Reshaping a minibinder for an acyl carrier protein

The binder covers a surface of a Streptomyces acyl carrier protein where a helix rich in acidic side chains lies beside a less charged helix and neighbouring loops. It is a 72-residue minibinder that meets this surface with two helices of its own. All structures and binding effects described here are computational predictions, not measurements.

Target sequence: MSTIKEQVIQLIATQLGVKEQEVTPEKSLVDDLGADSEDTLELKVVLEDHFGIVIPDEEAERIRTVQHAINYAMASR

Starting binder: MRRLRGRRGRRRLRERRGRRARPIIKAEKRPLRKIERRLIARAASIREVREIRRIYVRIMMEVTIIIMRIFA

This is the structural model for those sequences.
């Protein structure tokens, strides 16, 4: 069974169309992985769907790096 | 303020096919997002909105996977 960290990394890689090995915690979604505004909106829905949660827009704006997404997912449990 | 001298080197070494795929991925997602928005506008509840968004994000992920495979 994969960890929350591994799951978030897999979701980001799939959503952005990048290799999983390029998705490391310190990477910026926008600056390093090439996400645009549509990608970030879709990633929010992907995380919500996978973890069964609702992410308010204000909280979503704070998710800027892979580590931020991992931290949010872990805290949502 | 700082110079970003390295950025051209990456593009010069031939950009990966994935970069060429991203404009195509965005174009293919656009009509799907239009349909999604129409369905959400007609939704009777927040539960229905979430279900529609869940369905469409999965379709868009499949579009991305397929296009990335074509450009691999």
């Amino acid at each position: 069974m994969s960890t929350i960290k591994e799951q978030v990394i897999q979701l980001i890689a799939t959503q952005l169309g990048v290799k999983e090995q390029e998705v490391t915690p310190e990477k910026s979604l926008v600056d390093d992985l090439g996400a645009d505004s549509e990608d970030t909106l879709e990633l929010k829905v992907v995380l919500e769907d996978h973890f069964g949660i609702v992410i308010p827009d204000e909280e979503a704006e704070r998710i800027r790096t892979v580590q931020h997404a991992i931290n949010y997912a872990m805290a949502s449990r | 303020m700082r110079r970003l001298r390295g950025r051209r080197g990456r593009r010069r070494l031939r950009e990966r096919r994935g970069r060429r795929a991203r404009p195509i991925i965005k174009a293919e997602k656009r009509p799907l997002r239009k349909i999604e928005r129409r369905l959400i506008a007609r939704a009777a509840s927040i539960r229905e909105v979430r279900e529609i968004r869940r369905i469409y994000v999965r379709i868009m992920m499949e579009v991305t996977i397929i296009i990335m495979r074509i450009f691999a």

Each step makes replacements in the binder and compares the result with the working design, the best so far. Because replacements come in groups, their individual effects can only be inferred.

What happens with valine in place of Arg33, threonine in place of Arg54 and leucine in place of Arg58? Arg33, on the first helix, forms salt bridges with target Glu38 and Glu42; the others, on the second, pair with target Asp49. Predicted affinity decreases sharply, and no reliable binding pose emerges. Removing so much positive charge opposite an acidic surface is the likely cause.

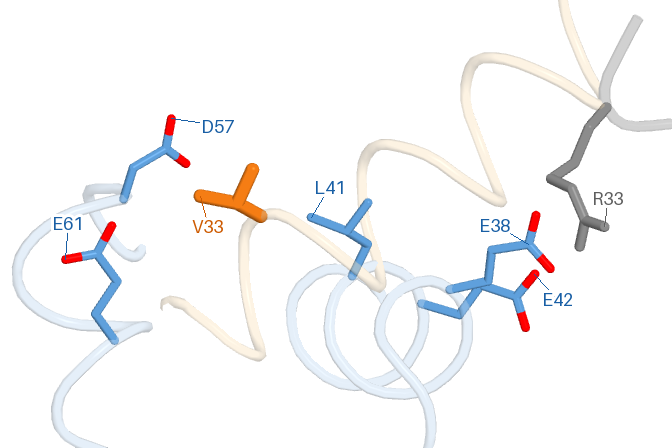
Valine in place of Arg33 near target Glu38 and Glu42, with the old side chain gray, the new one orange and target residues blue. Each close-up shows one of several predicted models, with close polar atoms joined by dashes; a bond that most other predictions lack is treated as absent in the text.

How does the binder take arginine in place of both Pro31 and Ala44, with lysine in place of Met68? Only Met68 has a steady contact, against target Gly17. The combination is expected to hurt. Its pose is uncertain, but lysine may suit that uncharged spot less well than methionine.

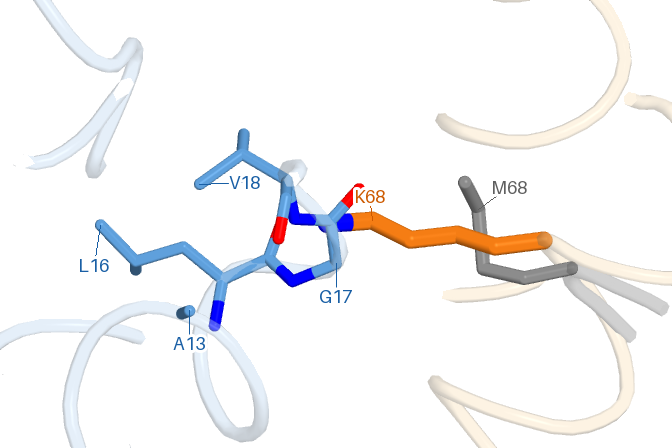
Lysine in place of Met68, near target Leu16 and Gly17.

What about leucine in place of Arg53, asparagine in place of Arg54 and threonine in place of Met61? These second-helix residues respectively graze target Val45, pair with Asp49 and rest on Thr14. This is a much poorer predicted binder, without a dependable pose. Threonine may be too short to replace methionine's packing, and two positive charges also disappear.

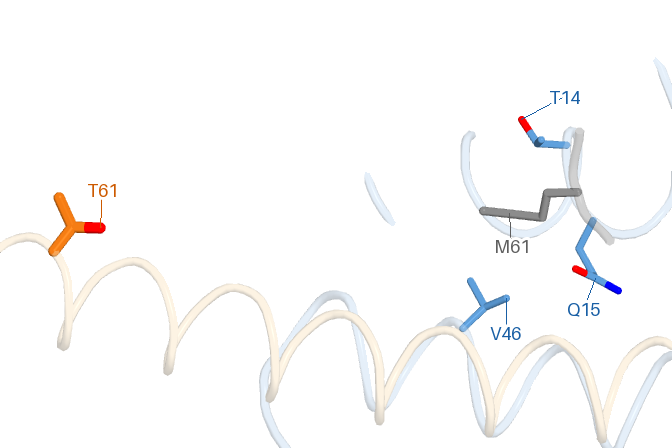
Threonine in place of Met61, near target Thr14, Gln15 and Val46.

What comes of glutamine in place of Arg33, lysine in place of Arg58 and leucine in place of Ile65? The arginines bridge to target Glu38, Glu42 and Asp49, while Ile65 lies against target Thr14. Predicted affinity decreases, and the binder's placement becomes unclear. Glutamine can hydrogen-bond but cannot form salt bridges, which may explain the loss.

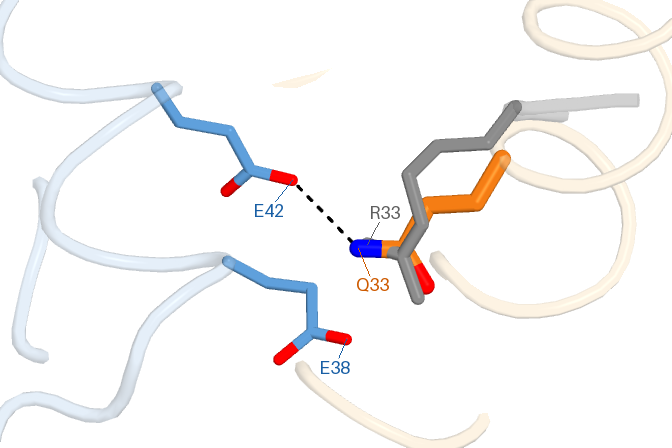
Glutamine in place of Arg33, near target Glu38 and Glu42.

How does lysine in place of Arg22 fare with glutamine in place of both Arg33 and Arg54? Arg22, on the first helix, hydrogen-bonds to the backbone of target Leu16 and Gly34; the others pair with the acidic helix. The set is predicted to be very damaging and yields no trustworthy pose. Besides the lost salt bridges, lysine lacks arginine's broad, forked tip, which can span separate backbone oxygens.

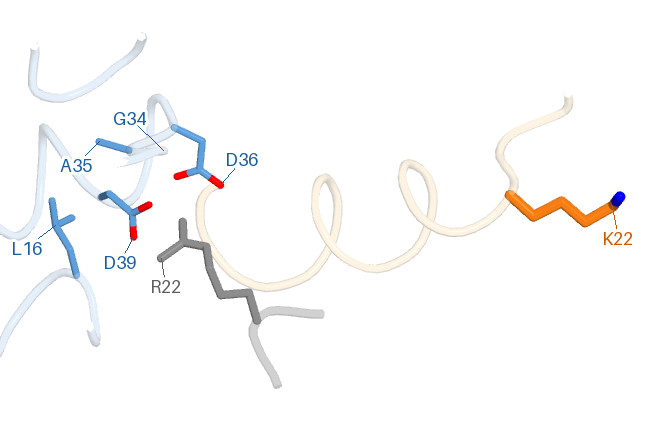
Lysine in place of Arg22, near target Leu16, Gly34 and Asp39.

What follows from leucine in place of Arg54, asparagine in place of Arg58 and phenylalanine in place of Met68? The arginines pair with target Asp49, and Met68 covers target Gly17. This is expected to hurt badly. No clear pose results, but leaving Asp49 without either positive partner is a plausible reason.

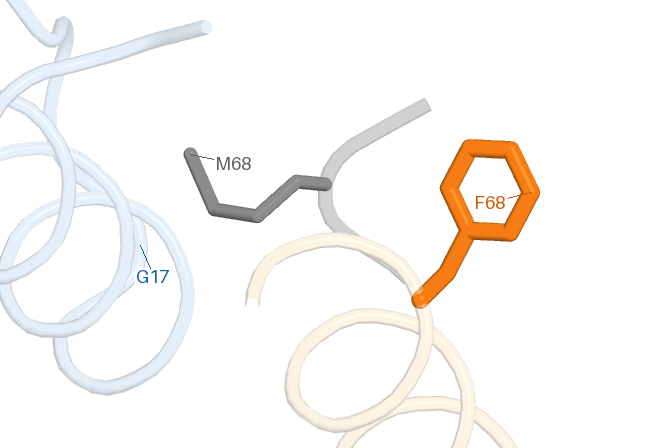
Phenylalanine in place of Met68, near target Gly17.

What about glutamine in place of Gly18 and serine in place of Thr64? Gly18, on the first helix, has no steady contact; Thr64, on the second, only brushes target Thr14, Gln15 and Gly17. Predicted affinity increases greatly, and this becomes the working design. Gln18 grazes target Lys19, Ser64 settles against target Thr14, and the binder's Met61 gains packing on target Gln15. The smaller serine may allow a closer approach, while glutamine probably steadies a helix better than glycine.

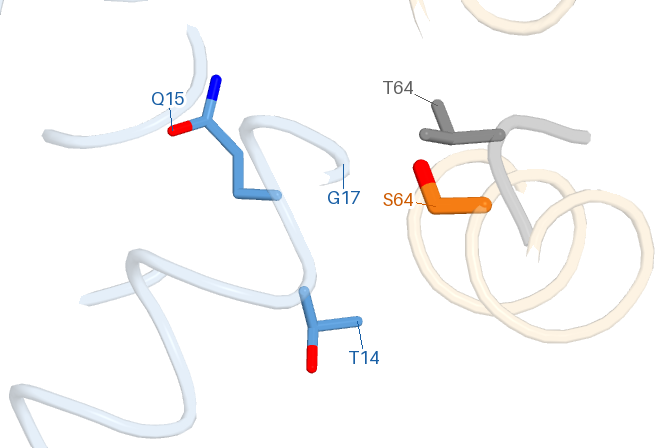
Serine in place of Thr64, near target Thr14, Gln15 and Gly17.

How does this design respond to asparagine in place of Arg33, histidine in place of Arg50 and phenylalanine in place of Met60? Arg33 bridges to target Glu42, Met60 lies against that same glutamate, and Arg50 skims target Val54. It becomes a far poorer predicted binder with no settled pose. Glu42 would lose a charged partner and face a rigid, nonpolar ring, probably a poor exchange.

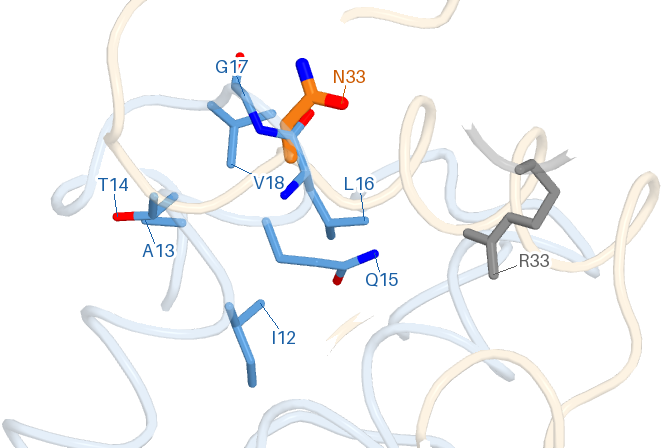
Asparagine in place of Arg33, with target residues Ile12 through Val18.

And phenylalanine in place of Arg33, with lysine in place of Arg50? The former arginine pairs with target Glu42, while the latter hardly reaches target Val54. Predicted affinity decreases steeply, leaving the pose unresolved. Since lysine keeps the charge at a marginal contact, losing Arg33 is the likelier cause.

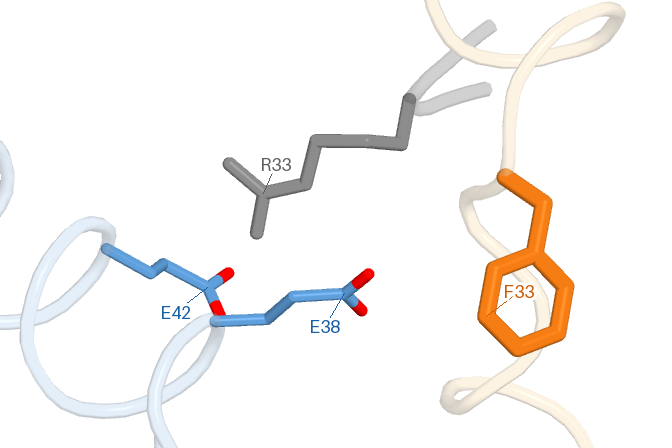
Phenylalanine in place of Arg33, near target Glu38 and Glu42.

What is the effect of isoleucine in place of Arg22 and methionine in place of Arg58? Arg22 now bridges to target Asp39 and leans on Leu16, alongside its backbone hydrogen bonds; Arg58 pairs with target Asp49. The pair is predicted to be highly damaging, with no convincing pose. Neither nonpolar side chain can donate hydrogen bonds or balance an acid, which probably matters at both sites.

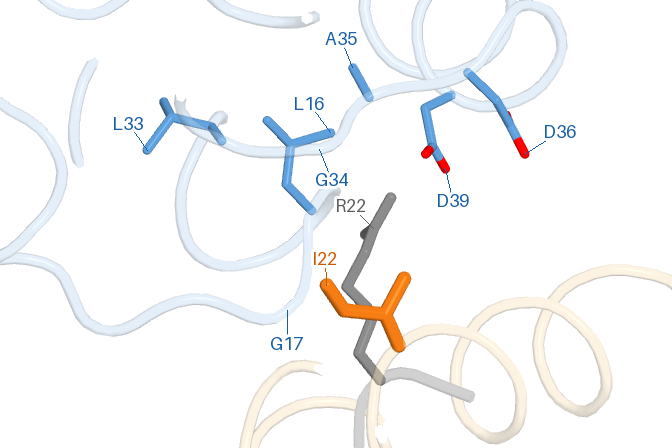
Isoleucine in place of Arg22, near target Leu16, Gly34 and Asp39.

What happens with glycine in place of Arg33, histidine in place of Met60 and valine in place of Met61? The first two contact target Glu42, and Met61 nestles among target Thr14, Gln15 and Val46. These replacements are expected to hurt severely. The pose is uncertain, but glycine removes a salt bridge and may loosen the helix, while valine probably underfills methionine's niche.

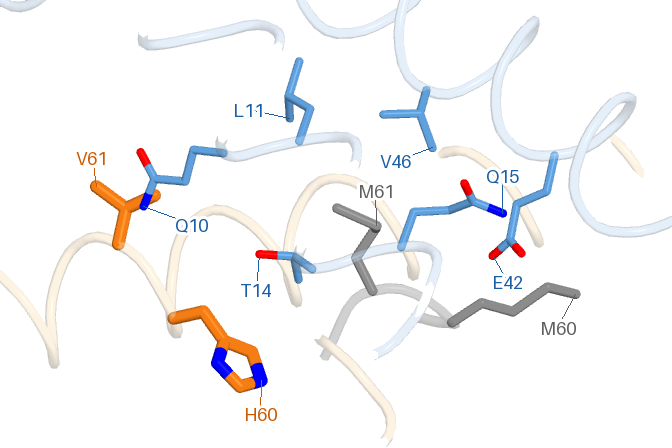
Valine in place of Met61 and histidine in place of Met60, near target Thr14, Gln15, Glu42 and Val46.

How about lysine in place of both Arg22 and Arg37, with alanine in place of Arg54? These pair with target Asp39, Glu38 and Asp49 respectively, and Arg22 also holds the target's backbone. A large decrease in predicted affinity follows, without a reliable pose. The lysines keep their charge, so arginine's reach and hydrogen-bonding geometry may matter, though alanine's lost contact could contribute.

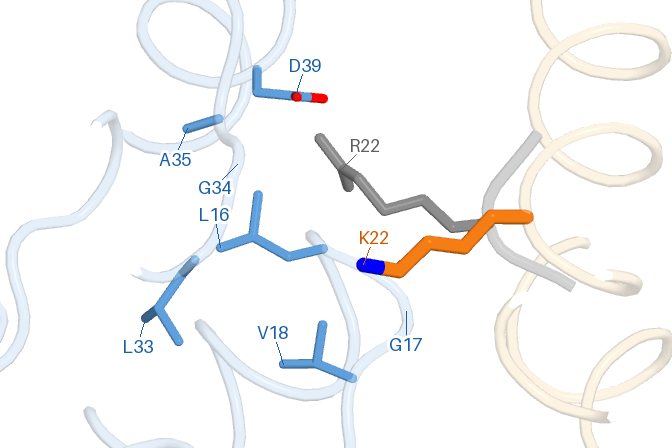
Lysine in place of Arg22, near target Leu16, Gly34 and Asp39.

What do leucine in place of Gln18 and tyrosine in place of Arg22 do? Gln18 lightly touches target Lys19, while Arg22 links target Leu16, Gly34 and Asp39. The result is a much poorer predicted binder whose placement is unclear. Tyrosine's single hydroxyl probably cannot reproduce arginine's network.

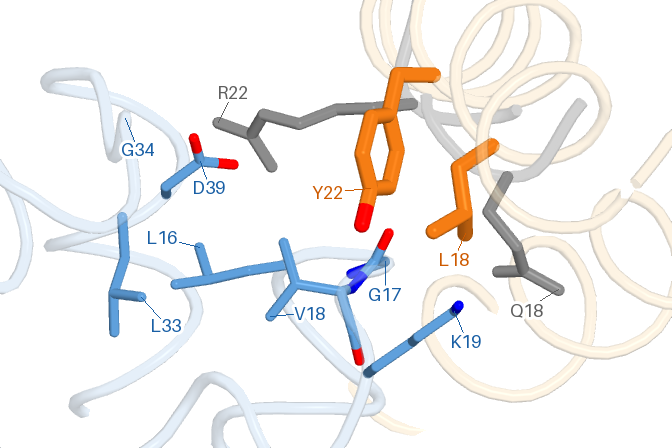
Tyrosine in place of Arg22 and leucine in place of Gln18, near target Leu16, Lys19, Gly34 and Asp39.

What about alanine in place of Glu15, glutamate in place of Lys29 and aspartate in place of Arg37, all on the first helix? The binder's Glu15 has no steady contact; Lys29 bonds to target Glu42 and the backbone of target Gln15, and Arg37 pairs with target Glu38. This is predicted to be strongly damaging, and no firm pose appears. The charge reversals likely turn attraction into repulsion.

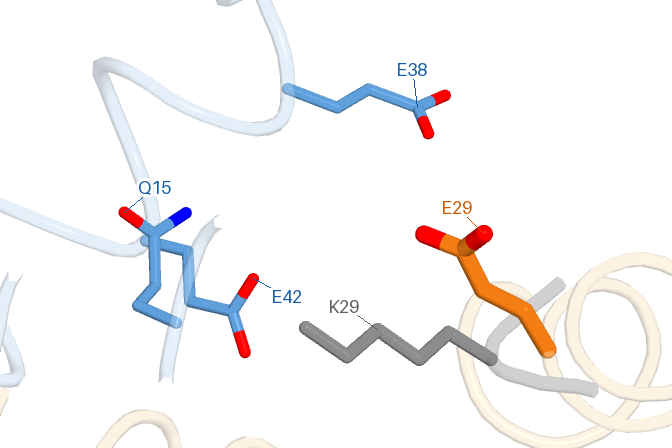
Glutamate in place of Lys29, near target Gln15, Glu38 and Glu42.

How do histidine in place of Arg22, isoleucine in place of Val57 and asparagine in place of Ser64 fare? Arg22 holds the target's backbone and Asp39, Val57 sits on target Val45 and Val46, and Ser64 meets target Thr14. Predicted affinity decreases substantially. With no dependable pose, the reason is tentative: histidine is short and mostly neutral, and the other replacements may crowd close contacts.

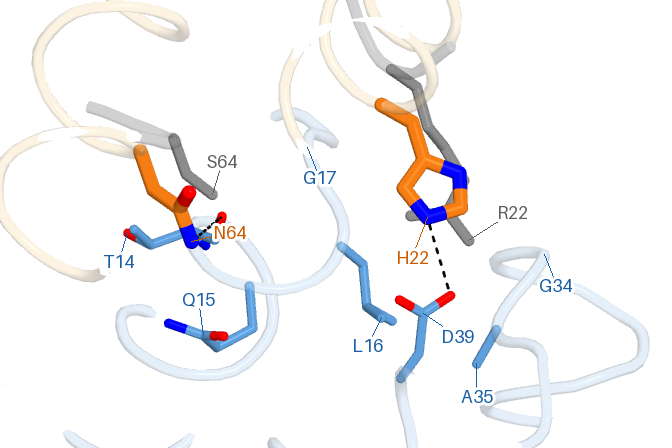
Histidine in place of Arg22 and asparagine in place of Ser64, near target Thr14, Leu16, Gly34 and Asp39.

What comes of glutamate in place of Arg12, tyrosine in place of Arg50 and glutamine in place of Met60? Arg12 has no steady contact, Arg50 skims target Val54, and Met60 rests on target Glu42. The combination is predicted to be advantageous and is carried forward. Gln60 hydrogen-bonds to Glu42, Tyr50 brushes target Glu48, and Glu12 stays clear. A flexible amide plausibly suits the carboxylate better than methionine. There are apparent costs: Lys29 loses its bridge to Glu42, Arg22 stops packing on target Leu16, and the binder's Glu36 approaches the like-charged Glu42.

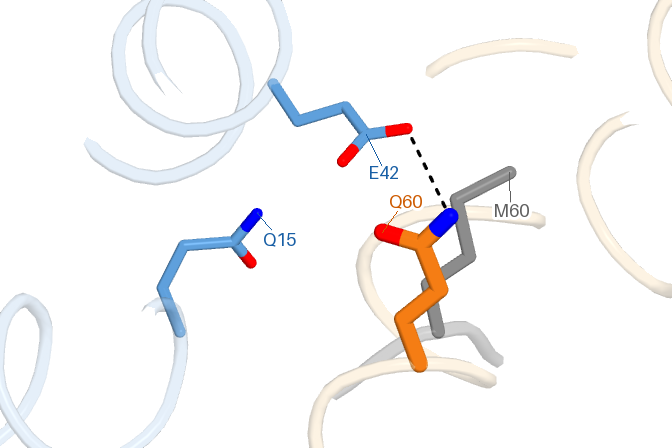
Glutamine in place of Met60, near target Gln15 and Glu42.

What happens with arginine in place of Gln18 and proline in place of Ile46? Gln18 now lies against target Lys19, while Ile46, early in the second helix, has no steady contact. This is expected to hurt considerably. Arg18 brings positive charge near Lys19, and the binder's Val57 and Ile65 lose packing on target Glu42 and Thr14, although Lys26 and Lys29 gain salt bridges. Repulsion may be responsible, or proline may disturb the helix without touching the target.

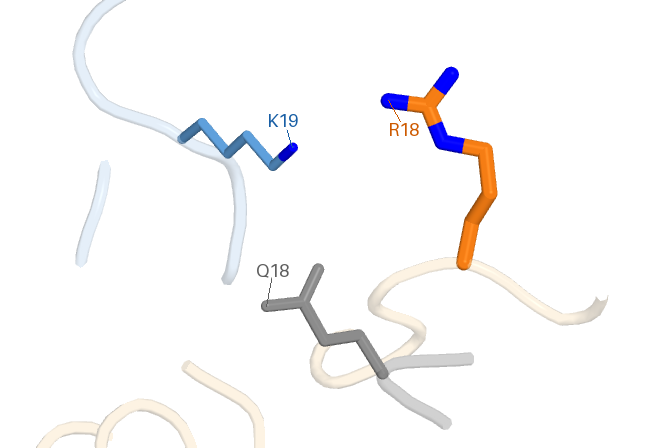
Arginine in place of Gln18, near target Lys19.

What about arginine in place of both Gln18 and Met61, with alanine in place of Arg37? Gln18 touches target Lys19, Met61 fits among target Leu11, Thr14, Gln15 and Val46, and Arg37 pairs with target Glu38. Predicted affinity decreases markedly. Arg18 reaches target Val18 and the backbone of Leu33, but Ala37 loses contact and Arg61 keeps only Thr14. The binder's Ser64 and Arg33 also lose bonds to the Thr14 backbone and Asp39. A charged side chain probably fits methionine's partly nonpolar niche poorly.

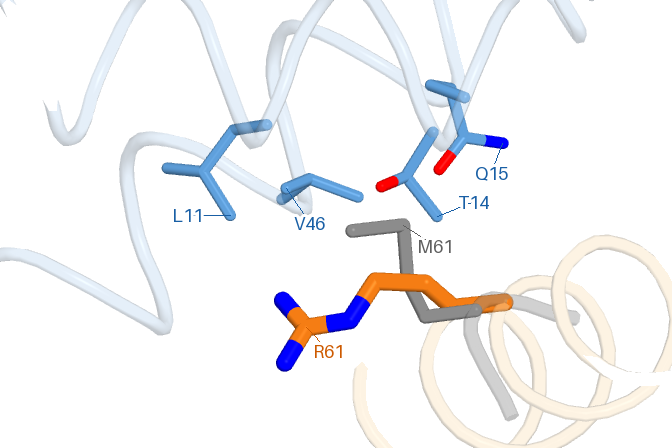
Arginine in place of Met61, near target Leu11, Thr14, Gln15 and Val46.

How does the binder take glutamate in place of Ile46, valine in place of Arg54 and threonine in place of Ile65? Ile46 has no steady contact, Arg54 bridges to target Asp49, and Ile65 rests on target Thr14. This is a better predicted binder and becomes the working design. Val54 packs against Asp49, Thr65 only grazes Thr14, Glu46 stays clear, and the binder's Tyr50 gains packing on target Glu48. The contacts do not fully explain the gain, but Arg54's salt bridge appears dispensable here, perhaps because Arg58 still pairs with Asp49.

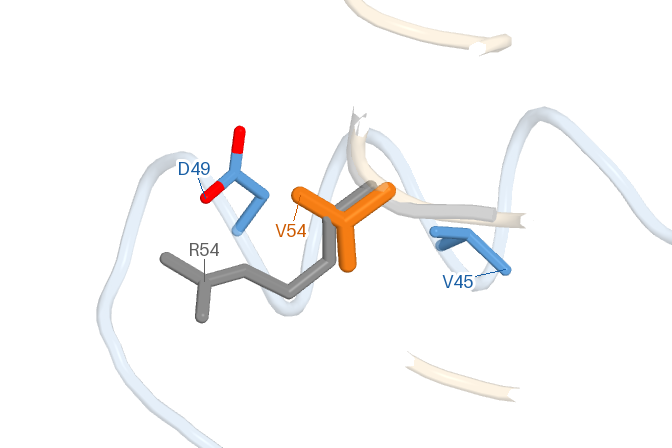
Valine in place of Arg54, near target Val45 and Asp49.

That design is the best overall, a far better predicted binder than the start, with a confidently modelled interface. It carries Glu12, Gln18, Glu46, Tyr50, Val54, Gln60, Ser64 and Thr65.

Final binder: MRRLRGRRGRRELRERRQRRARPIIKAEKRPLRKIERRLIARAASEREVYEIRVIYVRIQMEVSTIIMRIFA

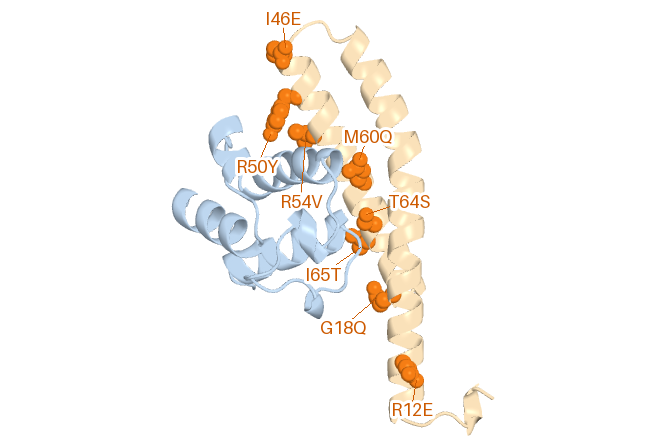
The final complex, with the target pale blue, the binder pale orange and side chains that differ from the start as orange spheres.

The predictions favor positive side chains facing the target's acids: Lys29, Arg33 and Arg37 toward Glu38, Asp39 and Glu42, and Arg58 toward Asp49. They also favor arginine at binder position 22, bonding to the backbone of target Leu16, Leu33 and Gly34. Every variant replacing Arg22, Arg33 or Arg58 is a poorer predicted binder, though none changes those residues alone.

Between the charges, the models favor nonpolar packing, with Val57 on target Val45 and Val46, Met61 among Leu11, Thr14, Gln15 and Val46, and Met68 over Gly17. Neutral polar side chains complete the fit: Gln18 beside target Lys19, Tyr50 and Gln60 hydrogen-bonding to Glu48 and Glu42, and a small Ser64 at Thr14. The predictions argue against reversing the charges at binder positions 29 and 37, leaving target Asp49 without a positive partner, shortening or charging Met61, and placing arginine at position 18.